# Side chains at a nanobody's interface with RimP

The starting design is a 125-residue nanobody modelled against a Lachnospiraceae protein annotated as containing the N-terminal domain of ribosome maturation factor RimP.

Target sequence: MRHEIKKIAKITDELTTFFLEYNAKIVEIKLEETGENKIISVLAKQIDNVDEVIKEIKEHLSYERAIEMEEYYWELTGESECHDGLSLVGVMVDEASLDYSIEDSFVYVELIRKHEVQRKKK

Starting nanobody: QVQLVESGGGSVQAGGSLRLSCAASGKTSSINNLGWFRQAPGKEREGVAALYTGDGTTYYADSVKGRFTVSLDNAKNTVYLQMNSLKPEDTALYYCAASVLLQPVGLDEEKYDYWGQGTQVTVSA

Numbering runs sequentially along each chain, not by an antibody scheme. All structures and binding changes here are computed, with none measured in the lab.

The binder's CDR1 and CDR3 loops meet a target strand and its neighbouring helix. In CDR1, Lys27 forms a salt bridge with target Asp99, and Ser29 hydrogen-bonds to target Tyr100. In CDR3, Leu102 lies against target Leu61 and Ala96 through Leu98, pairing backbones with Ala96. Binder Leu101 and Gln103 touch target Glu95, which also forms a salt bridge with binder Lys111.

Each step makes replacements in the working design, the best binder up to that point.

## Step 1: S30I, E109P, E110S

Would this variant bind the target more weakly than the starting design, or more strongly?

Prediction: Much more weakly, most likely. Binder Ser30 only grazes target Leu98, and neither CDR3 glutamate has a steady target contact, yet the variant finds no reliable pose. Proline might distort the loop, but the contacts do not explain the loss. The starting design stays.

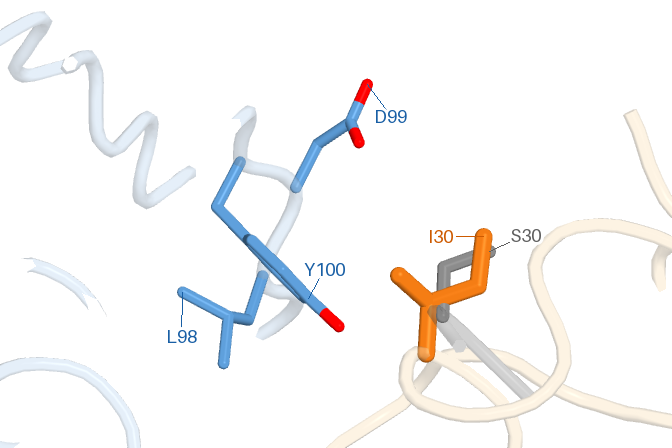
S30I near target Leu98, Asp99 and Tyr100, with the old side chain gray, the new one orange and target residues blue. The close-ups each come from a single predicted structure, whose polar contacts are dashed; the text follows the consensus of the predictions, so the two can differ.

## Step 2: L101R, L102E, Q103D

Is binding enhanced by these CDR3 replacements?

Prediction: No, greatly diminished. No convincing complex forms, and the variant is dropped. Binder Leu102 rests on a largely nonpolar patch, while Gln103 hydrogen-bonds to the backbone of target Asp94 and Ala96. Acids plausibly suit neither spot, although Arg101 may also contribute.

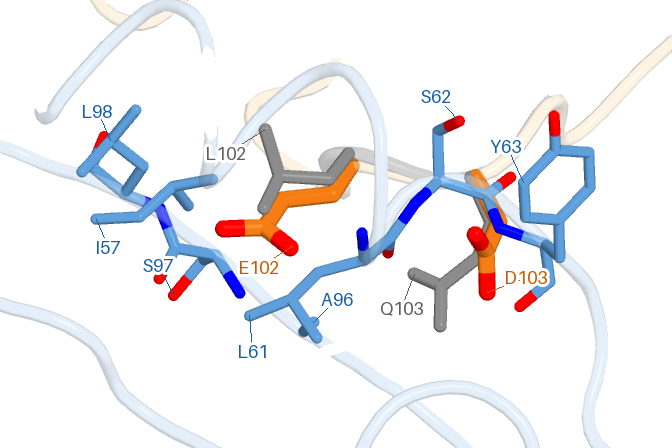
L102E and Q103D laid onto the earlier pose, near target Leu61, Ser62, Ala96 and Leu98.

## Step 3: V100R, Q103R, E109P

Could these replacements give the binder a tighter hold?

Prediction: No, a far looser hold. Binder Val100 only skims the target strand, whereas Gln103 fits against target Ser62 and Glu95. With no dependable pose for the variant, the effects of bulky arginines and a rigid proline cannot be separated. None is kept.

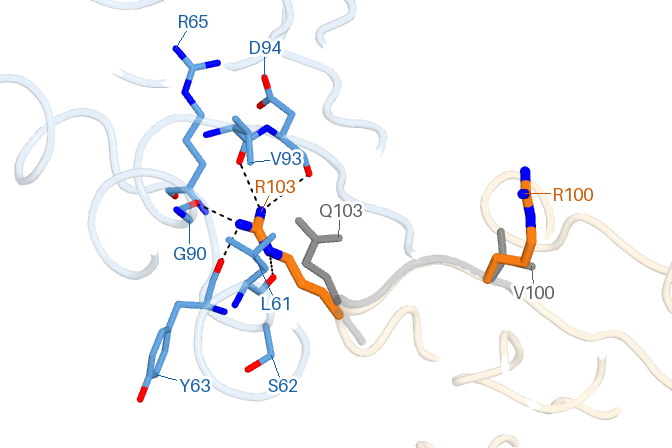
Q103R and V100R, with target Leu61, Ser62, Tyr63 and Asp94.

## Step 4: S29N, D55K, Q103K

Would this variant bind more weakly than the working design, or more strongly?

Prediction: More strongly, most likely. Binder Lys103 reaches beyond the glutamine's contacts, hydrogen-bonding to the backbone of target Tyr63, Gly90 and Val93. Its charged tip probably suits the carbonyl oxygens there. Binder Asn29 stays against target Tyr100 and adds a backbone hydrogen bond with target Lys58, while binder Lys27 also gains contact with Tyr100. Position 55 touches nothing steadily before or after. All three replacements carry forward, sharing the credit.

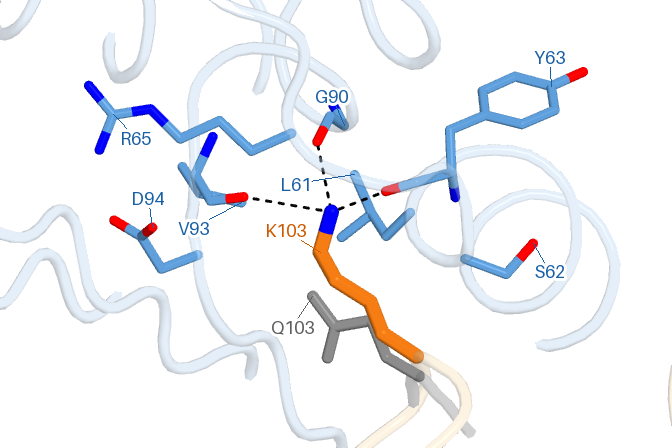
Q103K among target Ser62, Tyr63, Gly90, Val93 and Asp94.

## Step 5: L102D

Is binding enhanced by aspartate at this CDR3 position?

Prediction: No, sharply diminished. Binder Leu102 nestles against target Ala96 and Leu98, and this change alone leaves no credible pose. Burying a charge there is probably costly and may disrupt the backbone pairing with Ala96. Leucine stays.

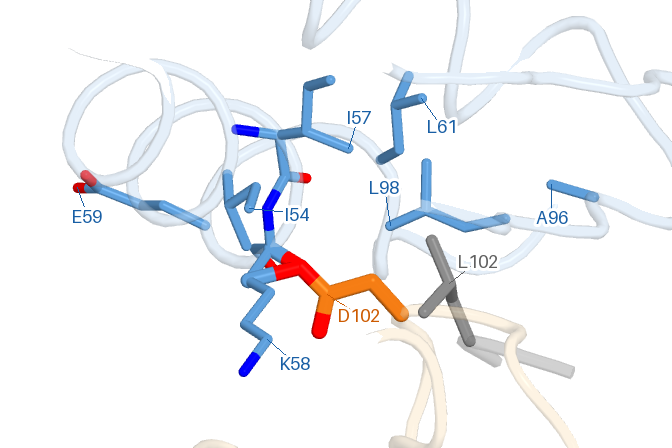
L102D near target Lys58, Leu61, Ala96 and Leu98.

## Step 6: T57I

Could T57I tighten the binder's hold?

Prediction: No, the hold stays similar. Neither threonine nor isoleucine at this CDR2 position makes steady contact with the target, so the added nonpolar surface has no evident partner. The working design is unchanged.

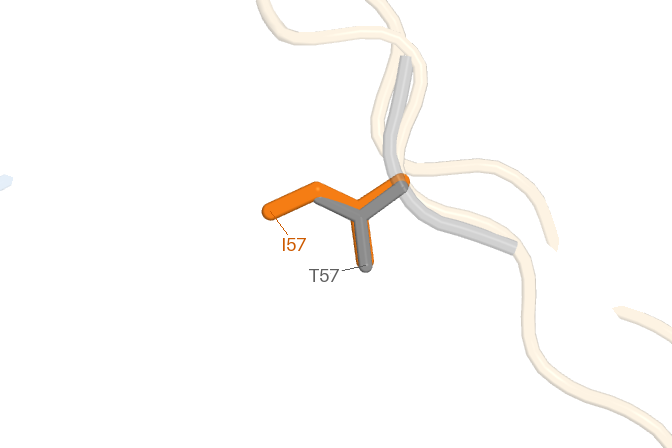
T57I, with no target residue close enough to draw.

## Step 7: S30I, Y52W, L102Y

Would these larger side chains make binding weaker or stronger?

Prediction: Far weaker, most likely. Binder Ser30 touches target Leu98 and Tyr100, and binder Tyr52 brushes target Ser62. The variant has no settled pose and is discarded. Tyrosine may be too bulky for the place Leu102 fills, but the changes are not tested separately here.

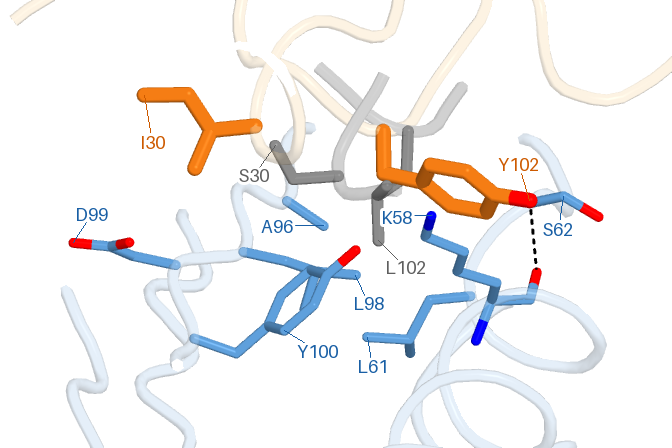
L102Y and S30I, with target Leu61, Ala96, Leu98 and Tyr100.

## Step 8: S30I, T57I, V100R

Is binding enhanced by this combination?

Prediction: Yes, enhanced. Binder Ile30 leans on target Asp99, where serine touched Leu98 and Tyr100. Binder Arg100 only grazes the strand whose Ser97 the valine lay against, and Ile57 remains out of contact. Binder Lys103 gains a hydrogen bond to the backbone of target Leu61, but Lys27 lets go of target Tyr100. These mixed shifts do not clearly explain the gain.

All three join the working design. S30I and V100R also appear in the poor variants above, showing why a group's result cannot be assigned to each member.

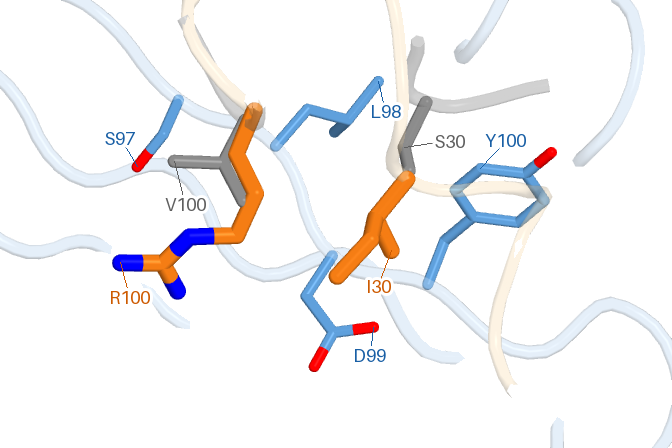
V100R and S30I along target Ser97, Leu98, Asp99 and Tyr100.

## Step 9: T28I

Could this CDR1 replacement give a tighter hold?

Prediction: Yes, a tighter hold. Binder residue 28 has no steady target contact in either form, but its neighbours' contacts shift. Lys27 regains target Tyr100, Asn29 recovers a backbone hydrogen bond with target Lys58, and Ile30 leaves target Asp99. Isoleucine may therefore help indirectly by shaping the loop. It is kept.

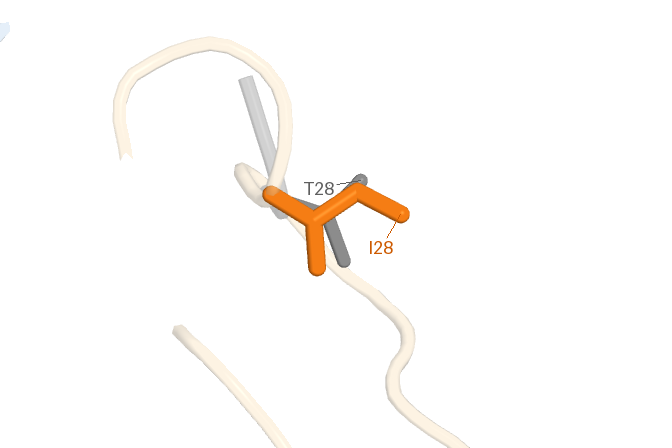
T28I, with the old binder laid onto the new pose and no target residue close enough to draw.

## Step 10: K27S, N29S, Y52F

Would this variant bind more weakly than the working design, or more strongly?

Prediction: More weakly, most likely. Binder Ser27 still touches target Tyr100 but lacks lysine's hydrogen bond to it and the salt bridge with target Asp99. Binder Ser29 keeps asparagine's hydrogen bonds but not its packing on Tyr100. Phe52 touches target Ser62 without tyrosine's hydrogen bond. Any of these losses could matter, and the variant is set aside.

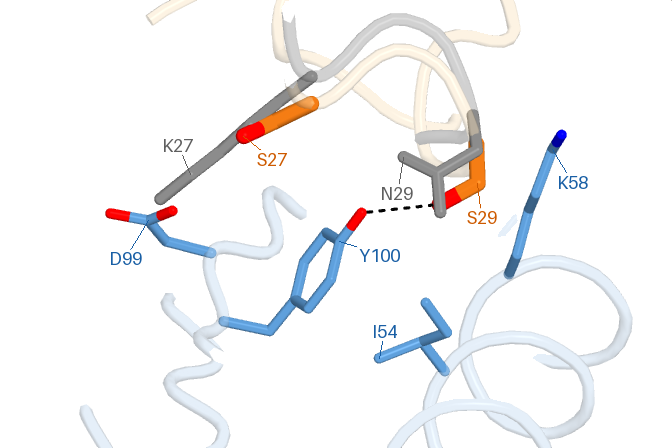
N29S and K27S near target Lys58, Asp99 and Tyr100.

## Step 11: Y52L, L101T, K103Y

Is binding enhanced by these replacements?

Prediction: No, greatly diminished. Binder Tyr52 hydrogen-bonds to target Ser62, Leu101 lies against target Glu95, and Lys103 reaches the backbone of target Tyr63 and Gly90. The variant changes them all and yields no trustworthy pose. A rigid, neutral ring seems a poor substitute for lysine, though that effect is not isolated. Nothing carries forward.

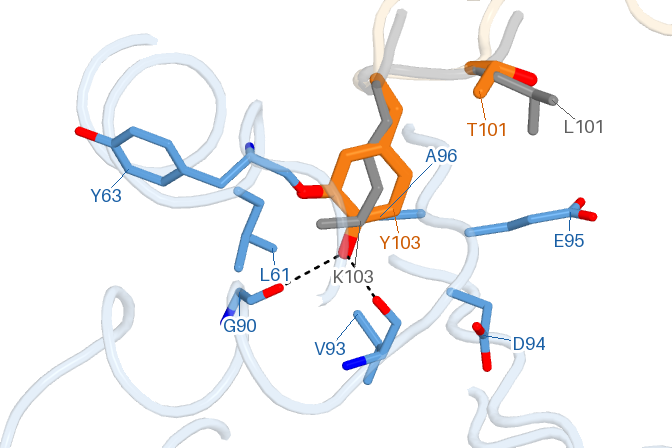
K103Y and L101T, with target Tyr63, Gly90, Val93 and Glu95.

## Step 12: N29S, R100S, K103R

Could this set tighten the hold?

Prediction: No, a much looser hold. In the working design, binder Asn29 meets target Lys58 and Tyr100, while Arg100 hydrogen-bonds to target Ser97 and pairs with the binder's own Glu110. The variant has no reliable placement and is dropped. Arginine at 103 preserves the charge, but its broad tip may fit poorly; here, as in step 3, other changes cloud that inference.

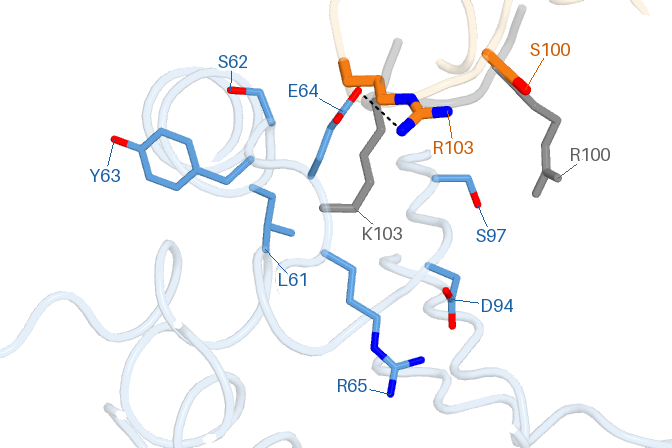
K103R and R100S, with target Ser62, Tyr63, Asp94 and Ser97.

## Step 13: K103H

Would histidine here make binding weaker or stronger?

Prediction: Weaker, most likely. Binder His103 touches only target Glu95, giving up lysine's wider packing and its hydrogen bonds to the backbone of target Tyr63 and Gly90. Binder Leu102 also loses contact with target Lys58. Histidine is shorter and usually neutral, so this single change suggests that reach and charge matter. Lysine stays.

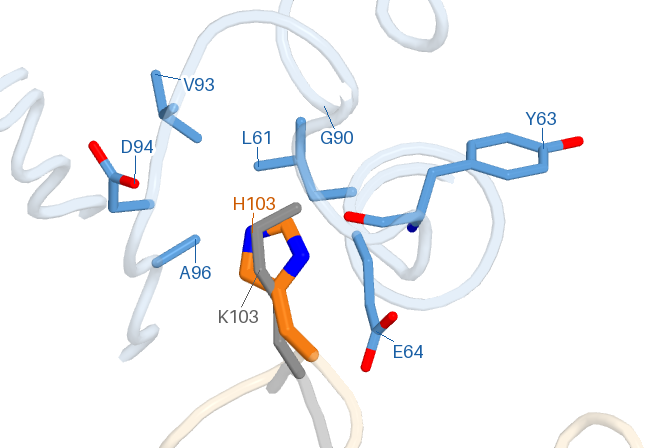
K103H near target Tyr63, Gly90, Val93 and Asp94.

## Step 14: I31V, Y52T, E110S

Is binding enhanced by these smaller side chains?

Prediction: Yes, enhanced. Binder Val31 makes a backbone hydrogen bond with target Lys58, which isoleucine only brushed. Binder Thr53 also bonds to Lys58, while Asn29 releases it. Thr52 gives up tyrosine's bond to target Ser62, position 110 stays out of contact, and binder Leu101 and Leu102 shed some packing. Less bulk may let the loops settle around the target helix. All three are kept, with no single one shown to be responsible.

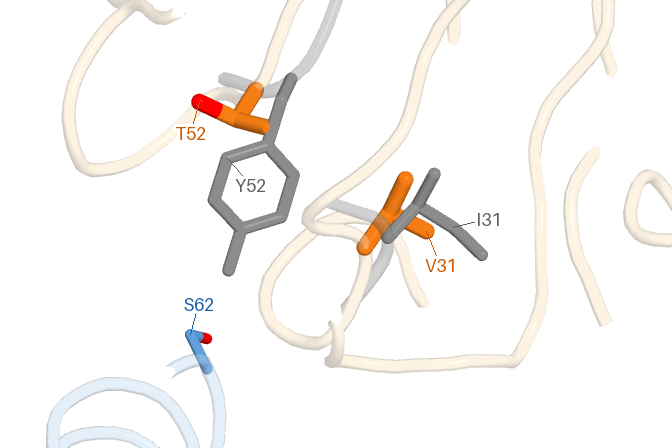
I31V and Y52T, with target Ser62.

## Step 15: I30T, K55Y, R100K

Could these replacements give a tighter hold?

Prediction: No, a looser hold. Binder Thr30 retains contact with target Leu98 and Tyr100 but loses isoleucine's nonpolar contact with target Ile54. Binder Lys100 lacks arginine's hydrogen bond to target Ser97, and Asn29 loses its bond to Tyr100. Binder Tyr55 adds a hydrogen bond to target Tyr63, which lysine simply touched, but the gains apparently do not compensate. The working design stands.

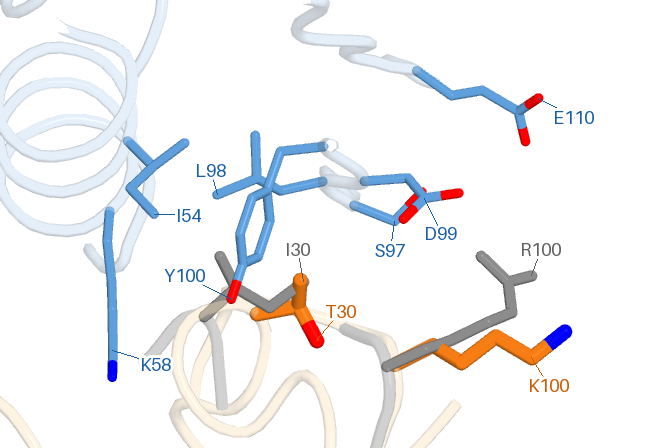
I30T and R100K, with target Ile54, Ser97, Leu98 and Tyr100.

## Step 16: K27N

Would this variant bind more weakly or more strongly?

Prediction: Much more weakly, most likely. Short, neutral Asn27 scarcely reaches target Asp99, losing lysine's salt bridge and its contacts with target Tyr100. Binder Ile30 also slips from target Ile54 and Leu98, and Val31 from Lys58. Lys27 thus appears to anchor CDR1, consistent with step 10, and it stays.

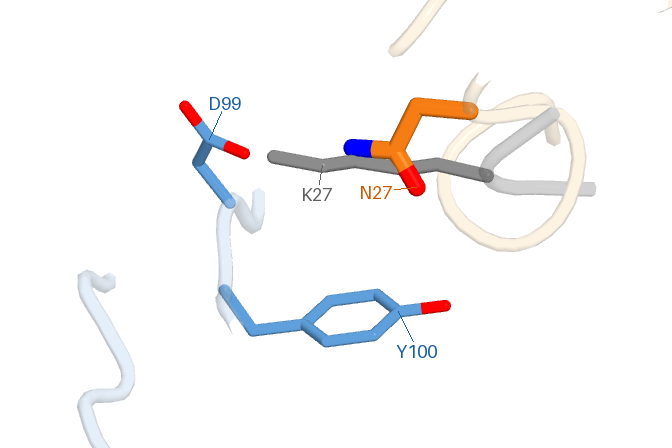
K27N beside target Asp99 and Tyr100.

## Step 17: I30Q, R100L, L102G

Is binding enhanced by this variant?

Prediction: No, severely diminished. Glutamine puts a polar group where binder Ile30 meets target Ile54 and Leu98, and leucine cannot make Arg100's side-chain hydrogen bonds. Glycine removes the side chain that lies against target Lys58, Leu61 and Ala96. Each could contribute to the lack of a convincing pose, and none is kept.

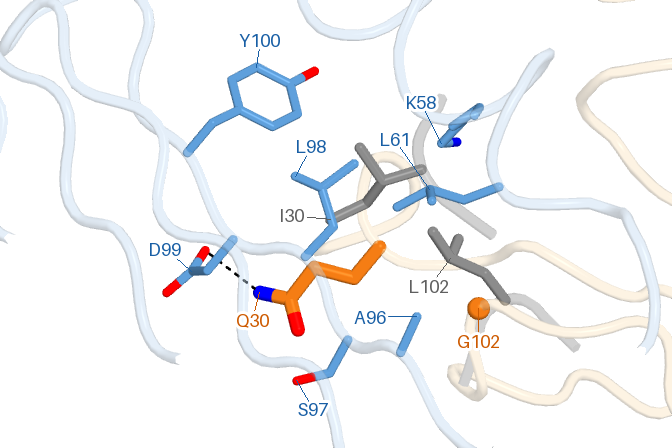
L102G and I30Q, with target Lys58, Leu61, Ala96 and Leu98.

## What this target wants

The best design comes from step 14 and carries T28I, S29N, S30I, I31V, Y52T, D55K, T57I, V100R, Q103K and E110S. It has a confidently modelled interface and is predicted to bind far better than the start.

Final nanobody: QVQLVESGGGSVQAGGSLRLSCAASGKINIVNNLGWFRQAPGKEREGVAALTTGKGITYYADSVKGRFTVSLDNAKNTVYLQMNSLKPEDTALYYCAASRLLKPVGLDESKYDYWGQGTQVTVSA

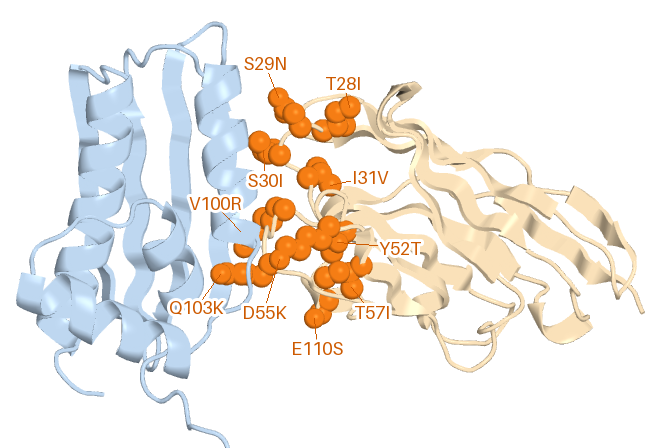
The final complex, with the target pale blue, the binder pale orange and side chains that differ from the start as orange spheres.

The predictions most clearly favor three binder side chains, each supported by a single replacement. Lys27 supplies a long, positive partner for target Asp99. Leu102 provides a medium-sized nonpolar group against target Leu61 and Ala96, beside the backbone pairing. Lys103 extends a slender, charged arm to the backbone of target Tyr63, Gly90 and Val93.

Around them, the predictions favor isoleucine at binder position 28, apparently for loop shape. With less certainty, they favor polar Asn29 against target Tyr100, nonpolar Ile30 against target Ile54 and Leu98, compact residues at 31 and 52, and Arg100 bonding to target Ser97. Binder Lys111 retains its salt bridge with target Glu95, though no step tests it.

The predictions argue against short, neutral residues at binder position 27, aspartate at 102 and histidine at 103. On evidence from combined changes only, they also disfavor glutamate, tyrosine or glycine at 102, aspartate, tyrosine or arginine at 103, and proline at 109.